Scientist: What surface of the target, a thioredoxin domain-containing protein, does this nanobody cover?

The target sequence is: MPLKQATLPSDELAKSLVEQAASTQEPQYLVVYASLVRGKSWCPDCQDAEPFVNKKFAGKDAQLIYAGSVSEWRNPSNQWRQEPFNVTNLPTIIKVTSNGKWHKLVESDVYNQKKLDAFVN

The starting nanobody is: EVQLVESGGGLVQPGRSLTLSCAASGFLSSKTIIGWYRQAPGKQRELVAAIVYFLESYADSVKGRFTISRDNAKNSIYLQMNSLRPEDTALYYCARIDASSVDGEEVWGQGTQVTVSS

This is the structural model for those sequences.
């Protein structure tokens, strides 16, 4: 996996994404997948997305989070479903632009090459 | 169209066991996630256990006590509930879900009541 797993707590990660986008004037990307269970994803769309995402972000900075097991993700209180992330689908790529706006590419769009290329510059 | 029918609920004493069954009347693909949910009075419906492919997932409150399993020959999903406690009292639902989406398409059974009391 070429993506670097995020190490900050969710509230600090959100701040960091906004601050880094503003300071670098480059979009900041966060990839959100279902967590692995015994080394395997429970999310079929996440499995399909991995080769597309790995290729697209080769040589680019992007962070990865695992949103939980089935039960953790389905809990409405899941931290990644809360502000400012507001993730509603897996997989999701979040883009935070230098003006502080949050954009998302979700589900099968993540492994649609044309949409992925348009979303990630 | 898939229909799901739960059975096996009842009144039991604390510390005892029950097995819930969920019979499906249509094809369930290997990508289909089947979950057992429960809703206690005054609480939100919560996922208790789920199975997709060969992967099982459990809520922390039931780990080690509940086991979900699938019998493909009978097109059925089971929830074995051991060491039952009064707080396990709830209406239990079987559901087919698109678990990766918070708004995923859902097929629900009618529910089966489990009551754990002296």
């Amino acid at each position: 996996m070429p993506l670097k797993q995020a190490t900050l707590p969710s509230d600090e990660l959100a701040k960091s994404l906004v601050e880094q986008a503003a300071s670098t004037q480059e979009p900041q990307y966060l990839v959100v997948y279902a967590s692995l269970v015994r080394g395997k994803s429970w999310c079929p769309d996440c499995q399909d997305a991995e080769p597309f995402v790995n290729k697209k972000f080769a040589g680019k900075d992007a962070q990865l989070i695992y949103a939980g097991s089935v039960s953790e993700w389905r809990n409405p209180s899941n931290q990644w479903r809360q502000e400012p992330f507001n993730v509603t689908n897996l997989p999701t790529i979040i883009k935070v632009t230098s003006n502080g706006k949050w954009h998302k590419l979700v589900e099968s769009d993540v492994y649609n090459q044309k949409k992925l290329d348009a979303f990630v510059n | 169209e898939v229909q799901l029918v739960e059975s096996g609920g009842g009144l039991v004493q604390p510390g005892r066991s029950l097995t819930l069954s969920c019979a499906a009347s249509g094809f369930l693909s290997s990508k289909t996630i089947i979950g057992w949910y429960r809703q206690a009075p005054g609480k939100q419906r919560e996922l208790v256990a789920a199975i997709v492919y060969f992967l099982e997932s459990y809520a922390d409150s039931v780990k080690g006590r509940f086991t979900i399993s699938r019998d493909n020959a009978k097109n059925s999903i089971y929830l074995q509930m051991n060491s039952l406690r009064p707080e396990d009292t709830a209406l239990y639902y079987c559901a087919r879900i698109d678990a990766s989406s918070v708004d995923g398409e859902e097929v629900w059974g009618q529910g089966t009541q489990v009551t754990v009391s002296s």

Colleague: The site spans helices and loops, including target V37 to D48, V70 to R74, R81 and V87 to L90, and mixes hydrophobic and charged side chains. Numbering runs sequentially along each chain, without an antibody scheme. Structures and outcomes alike are computed, not measured, with binding changes reflecting how a prediction model rates each interface.

Scientist: With the starting nanobody as our baseline, what does S101->T in its CDR3 loop do?

Colleague: The mutant ranks worse, so the baseline stays. Neither version can be placed reliably on the target, leaving no contacts to explain the drop.

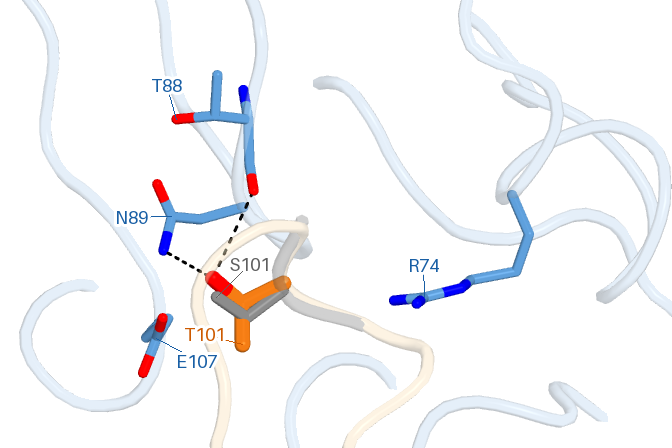
S101->T near target R74, T88, N89 and E107, with the old side chain gray, the new one orange and target residues blue. Each close-up shows one of several predicted models, with close polar atoms joined by dashes; the description keeps to bonds found in a majority of the models.

Scientist: What about I97->G, in the same loop?

Colleague: Predicted affinity is essentially unchanged, and the mutation is dropped. Glycine removes a branched side chain and finds no consistent partner on the target.

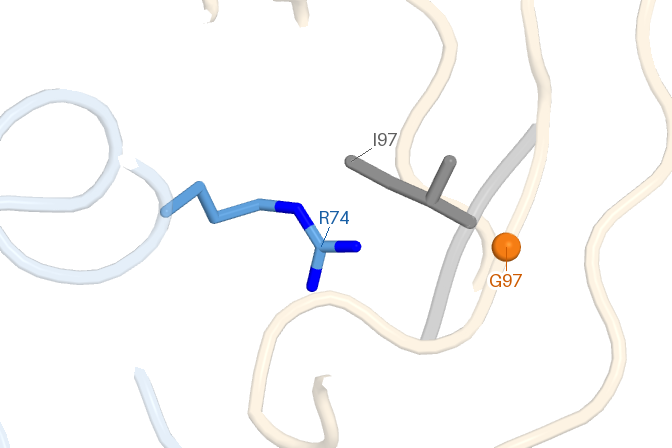
I97->G with target R74.

Scientist: And I33->L + V102->I, in CDR1 and CDR3?

Colleague: This pair ranks better and becomes the baseline. A defined binding arrangement appears, with binder L33 against target V70. Binder I102 nestles against target W73, R81 and T88, and its backbone hydrogen-bonds to that of T88. Isoleucine's extra carbon may fill that space better, though this mutant cannot separate the two mutations.

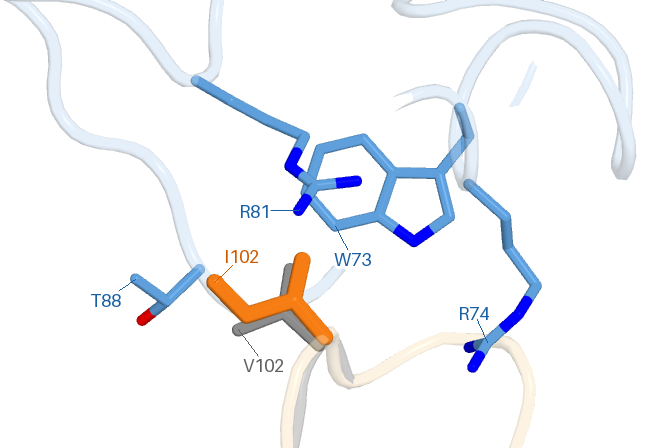
V102->I with target W73, R74, R81 and T88.

Scientist: How does S100->I in CDR3 fare?

Colleague: Predicted affinity decreases, so serine stays. Isoleucine touches target W42, C43, N89 and L90 and makes a backbone hydrogen bond to W73, but the backbone pairing with L90 disappears. Binder K31 also loses target P44 and its salt bridge with D48. Those losses may outweigh the added packing.

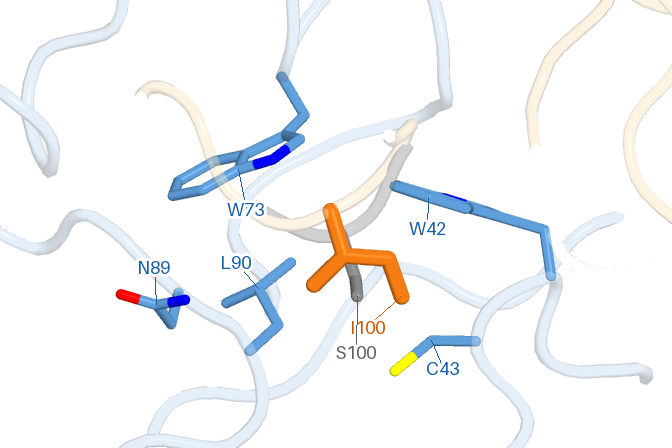
S100->I among target W42, C43, W73, N89 and L90.

Scientist: What happens with the reversal I102->V alone?

Colleague: It ranks lower, and isoleucine is retained. The defined fit against target W73, R81 and T88 gives way to an uncertain placement. Binder L33 is therefore insufficient alone, and the extra carbon at 102 matters to the prediction.

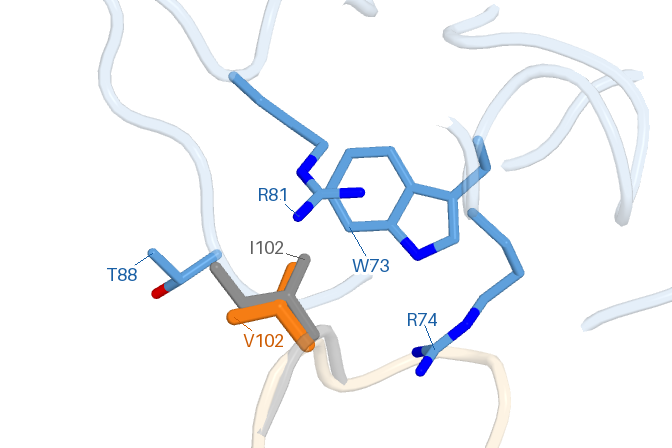
I102->V with target W73, R74, R81 and T88.

Scientist: What about K31->M in CDR1 + A99->Q + I102->F in CDR3?

Colleague: The mutant ranks far worse and is discarded. In the baseline, binder K31 forms a salt bridge with target D48, the A99 backbone bonds to target W73 and R74, and I102 pairs with target T88. The mutant has no reliable placement, and no single mutation can be blamed.

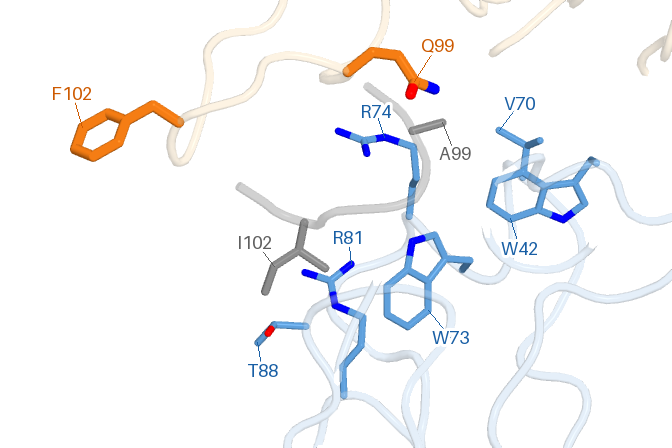
I102->F + A99->Q laid onto the earlier design's pose, with target W42, V70, W73, R74, R81 and T88.

Scientist: And F54->D in CDR2 + D98->P + E106->Y in CDR3?

Colleague: Predicted affinity increases, and all three carry forward. Binder D54 gains a backbone hydrogen bond to target R38. Where D98 only grazes target R74, P98 bonds to it through the backbone, while Y106 replaces a salt bridge to that arginine with a hydrogen bond. Binder framework residue L47 also meets target V70 and S71. Proline may steady the loop, but the credit cannot be divided.

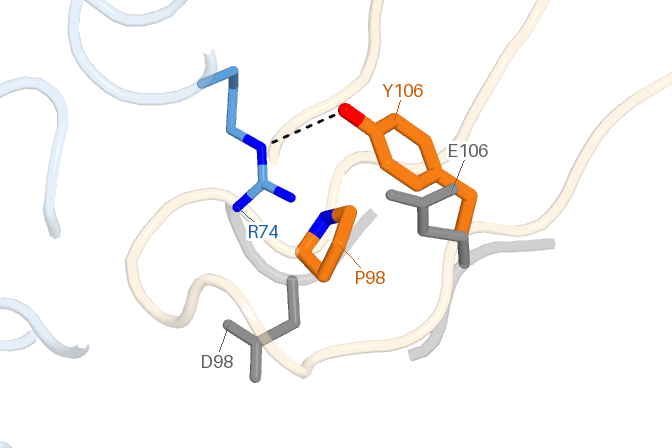
E106->Y + D98->P with target R74.

Scientist: From there, what does Y106->D do?

Colleague: Predicted affinity decreases sharply, so tyrosine stays. Its hydrogen bond to target R74 gives way to a glancing contact, and binder D54 and L55 lose target R38 and V37, respectively. Aspartate's charge suits arginine, but it is probably too short to reach well.

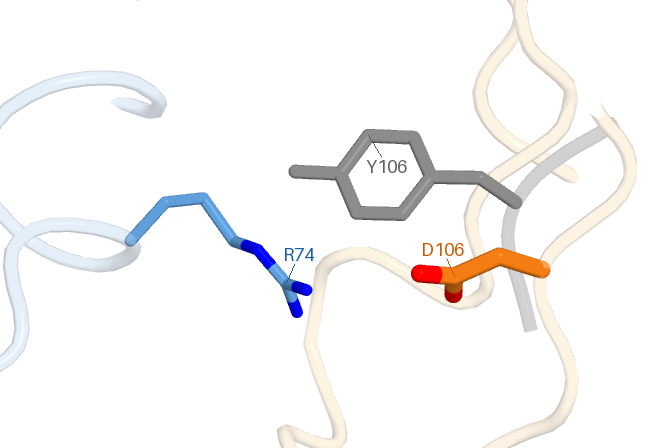
Y106->D with target R74.

Scientist: What if it comes with a CDR2 mutation, as Y53->F + Y106->D?

Colleague: That ranks worse than the baseline, and neither is kept. Binder F53 preserves the ring's contacts with target P44 and Q47 and adds K40. D106 again hardly reaches target R74, which is the likelier cause.

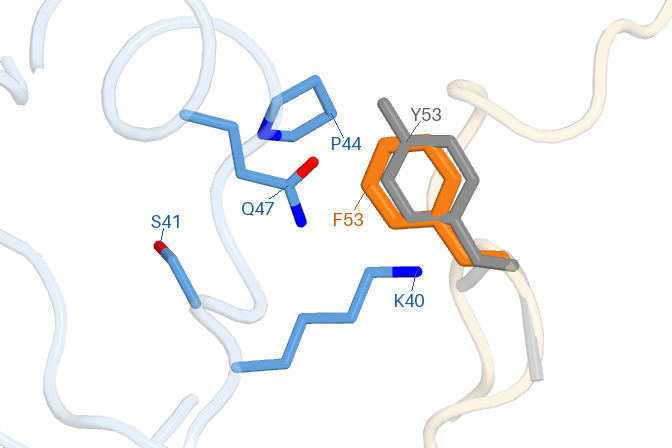
Y53->F with target K40, S41, P44 and Q47.

Scientist: How about K31->R in CDR1?

Colleague: It ranks higher, giving a new baseline. Arginine still rests on target P44 and adds salt bridges with D45 and D48. The charge is unchanged, so its longer reach and broad guanidinium group probably suit these neighboring acids better than lysine's single amine.

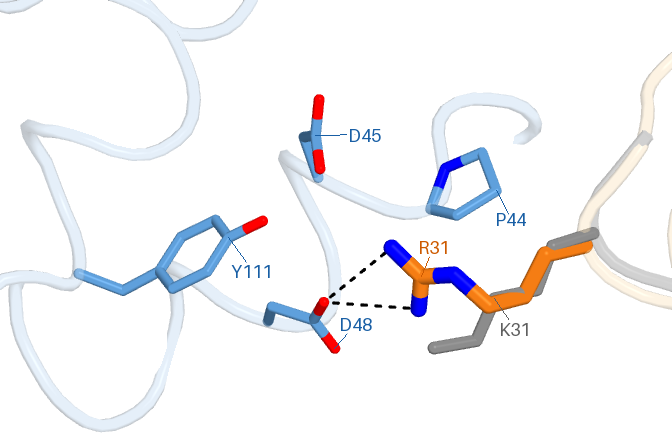
K31->R with target P44, D45, D48 and Y111.

Scientist: What comes of V52->L in CDR2 + I97->L + S100->R in CDR3?

Colleague: A large decrease in predicted affinity, so the baseline holds. The leucines keep much the same contacts, and R100 gains salt bridges with target D45 and E107, but binder Y53 loses target P44 and Q47. Added bulk may shift CDR2, at a cost the new bridges do not repay.

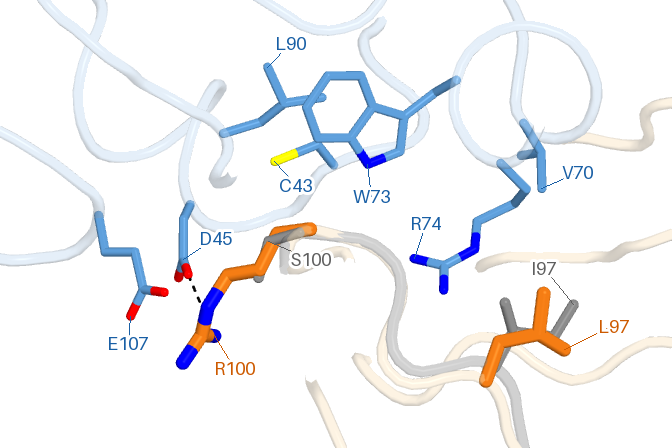
S100->R + I97->L with target C43, D45, V70, W73, R74, L90 and E107.

Scientist: And Y53->N + L55->R, both in CDR2?

Colleague: The pair ranks lower and is set aside. N53 trades ring packing on target P44 and Q47 for a hydrogen bond to Q47. R55 spreads across target V37, K40 and W42, but brings positive charge near R38. Lost packing, repulsion or both could be responsible.

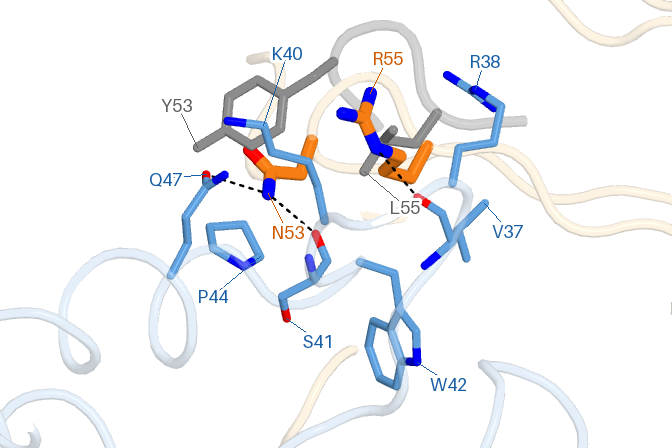
L55->R + Y53->N with target V37, R38, K40, W42, P44 and Q47.

Scientist: What about S57->P in CDR2 + A99->L in CDR3?

Colleague: The ranking hardly moves, and neither is adopted. P57 only brushes the target, while position 99 switches from target W42 and W73 to P44 and R74. New CDR2 salt bridges with target K40 and R38 may offset lost CDR3 hydrogen bonds to target N89 and L90.

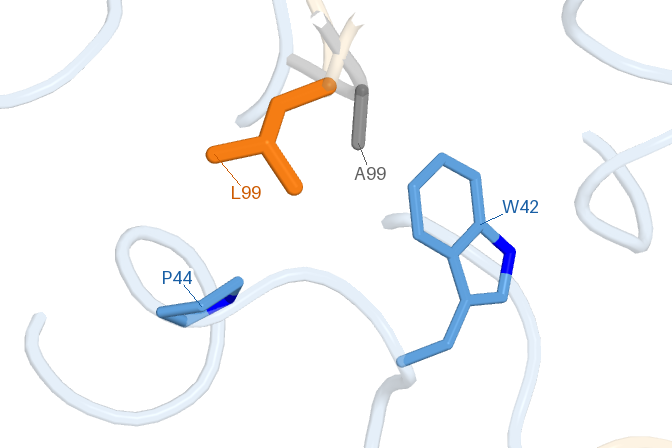
A99->L with target W42 and P44.

Scientist: How does Y53->L + I102->F compare?

Colleague: It ranks about level, leaving the baseline in place. L53 keeps target P44 but loses Q47. F102 gives up target W73 for R74 and P76, while retaining R81 and the backbone pairing with T88. Phenylalanine thus seems tolerable at 102, at least in this combination.

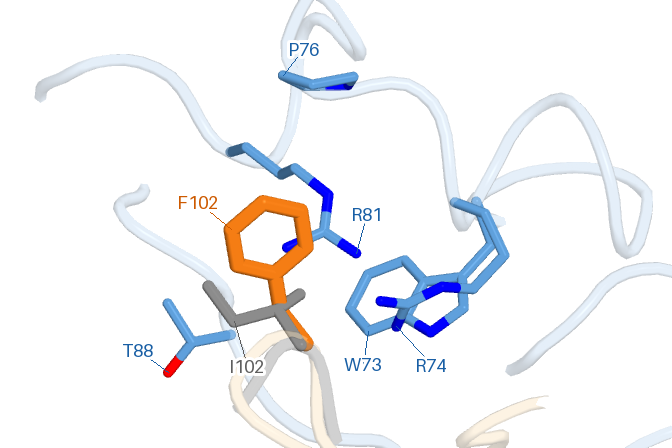
I102->F with target W73, R74, P76, R81 and T88.

Scientist: And S57->D alone?

Colleague: Predicted affinity stays about the same, and serine remains. It has no consistent partner, and aspartate merely skims target S69, V70 and S71, suggesting a peripheral position.

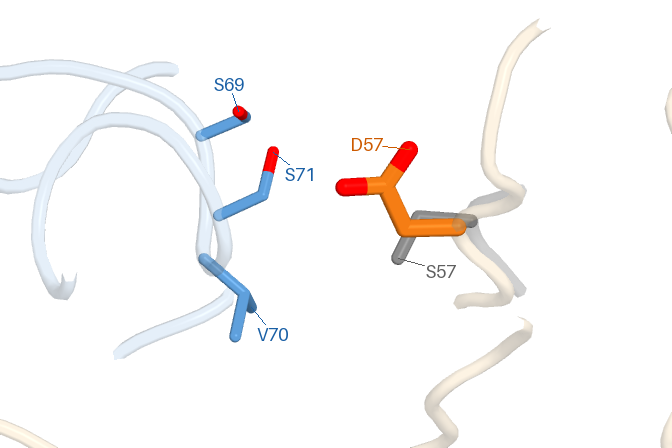
S57->D with target S69, V70 and S71.

Scientist: What does P98->E do in CDR3?

Colleague: This mutant ranks far lower, so proline stays. The backbone hydrogen bond to target R74 disappears, glutamate scarcely touches that arginine, and binder L33 loses target W42. Proline's restricted backbone may hold a loop shape that matters more than a complementary charge.

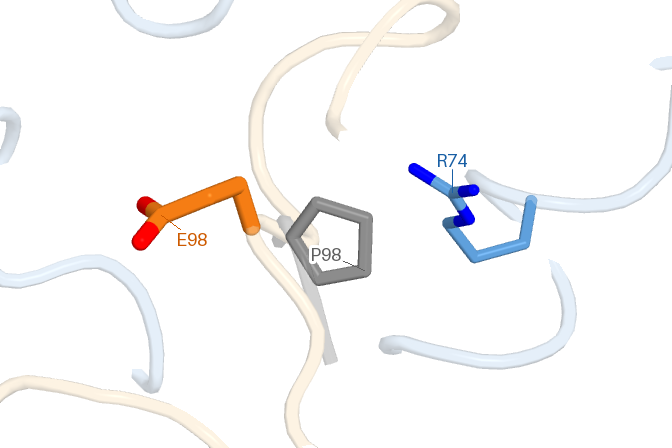
P98->E with target R74.

Scientist: What about P98->W + S100->Q + I102->L?

Colleague: Together they rank worse, and none carries forward. L102 preserves isoleucine's contacts, and Q100 adds target W42, C43 and D45. However, W98 leaves target R74 for P44 and D45, while binder L33 and L47 lose target W42 and V70, respectively. Losing proline is a plausible cause, though it is not isolated here.

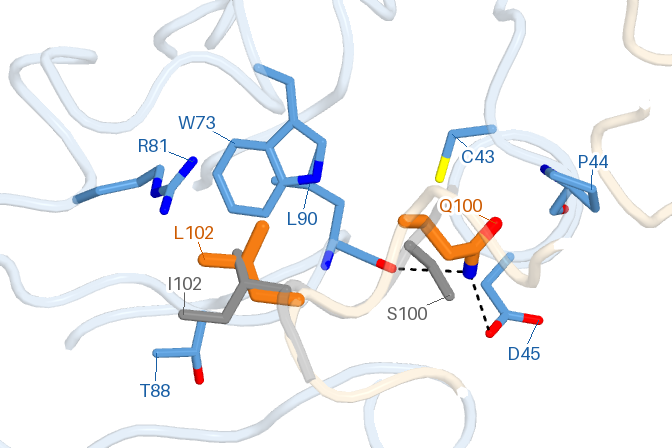
S100->Q + I102->L with target C43, P44, D45, W73, R81, T88 and L90.

Scientist: And Y53->F by itself?

Colleague: There is no appreciable change in rank, so tyrosine stays. Either ring lies against target P44 and Q47, suggesting that the hydroxyl contributes little.

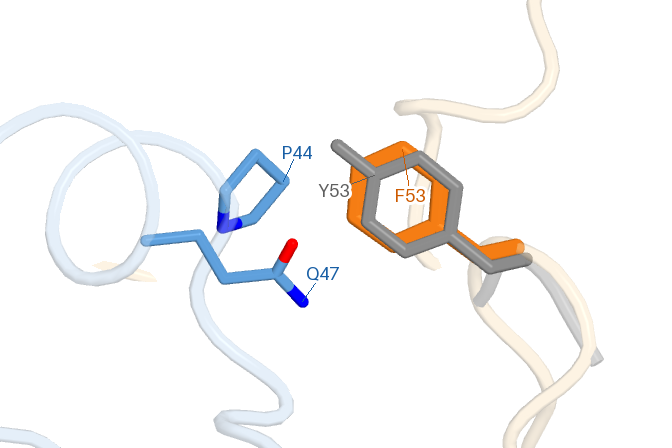
Y53->F with target P44 and Q47.

Scientist: How does A99->G in CDR3 fare?

Colleague: Predicted affinity increases, and glycine joins the baseline. Alanine's contact with target W42 goes, and the backbone hydrogen bond moves from target W73 to R74. Binder I97 now leans on target R74, and S100 on target W73 and N89, although S100 loses its backbone pairing with target L90 and binder S101 its bond to N89. Glycine's flexibility may let the loop settle more favorably.

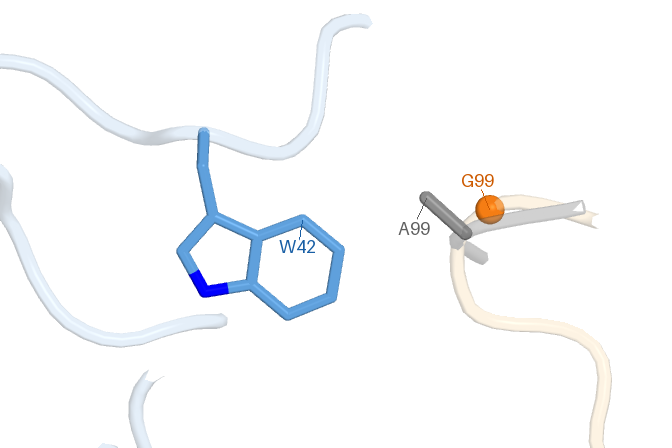
A99->G with target W42.

Scientist: Which design ranks best overall?

Colleague: The one carrying K31->R + I33->L + F54->D + D98->P + A99->G + V102->I + E106->Y. It ranks far better than the start, with a confidently predicted interface.

Its sequence is: EVQLVESGGGLVQPGRSLTLSCAASGFLSSRTLIGWYRQAPGKQRELVAAIVYDLESYADSVKGRFTISRDNAKNSIYLQMNSLRPEDTALYYCARIPGSSIDGEYVWGQGTQVTVSS

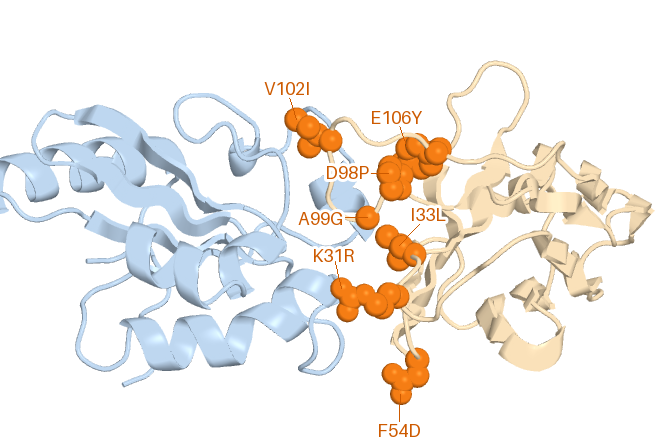
The whole final complex, with the target pale blue, the binder pale orange and side chains that differ from the start as orange spheres.

Scientist: So what does this target want from a binder?

Colleague: The predictions favor a CDR3 shaped around target W73 and R74. That means proline at binder 98, glycine at 99, backbone groups available for hydrogen bonds, and tyrosine at 106 reaching target R74. At 102 they favor a hydrophobic side chain larger than valine, with isoleucine fitting against target W73, R81 and T88.

Across the site, they favor arginine at binder 31 to span target D45 and D48. Binder L33, L47 and V52 supply hydrophobic cover around target W42, P44 and V70, while 53 accepts an aromatic ring, and apparently leucine, against target P44.

They disfavor glutamate at 98 and aspartate at 106, despite the nearby arginine. Every mutant enlarging binder S100 ranks lower, although only isoleucine appears alone. A small polar residue at 53 combined with positive charge near target R38 is also disfavored. On this surface, extra contacts often fail to raise predicted affinity when they displace existing ones.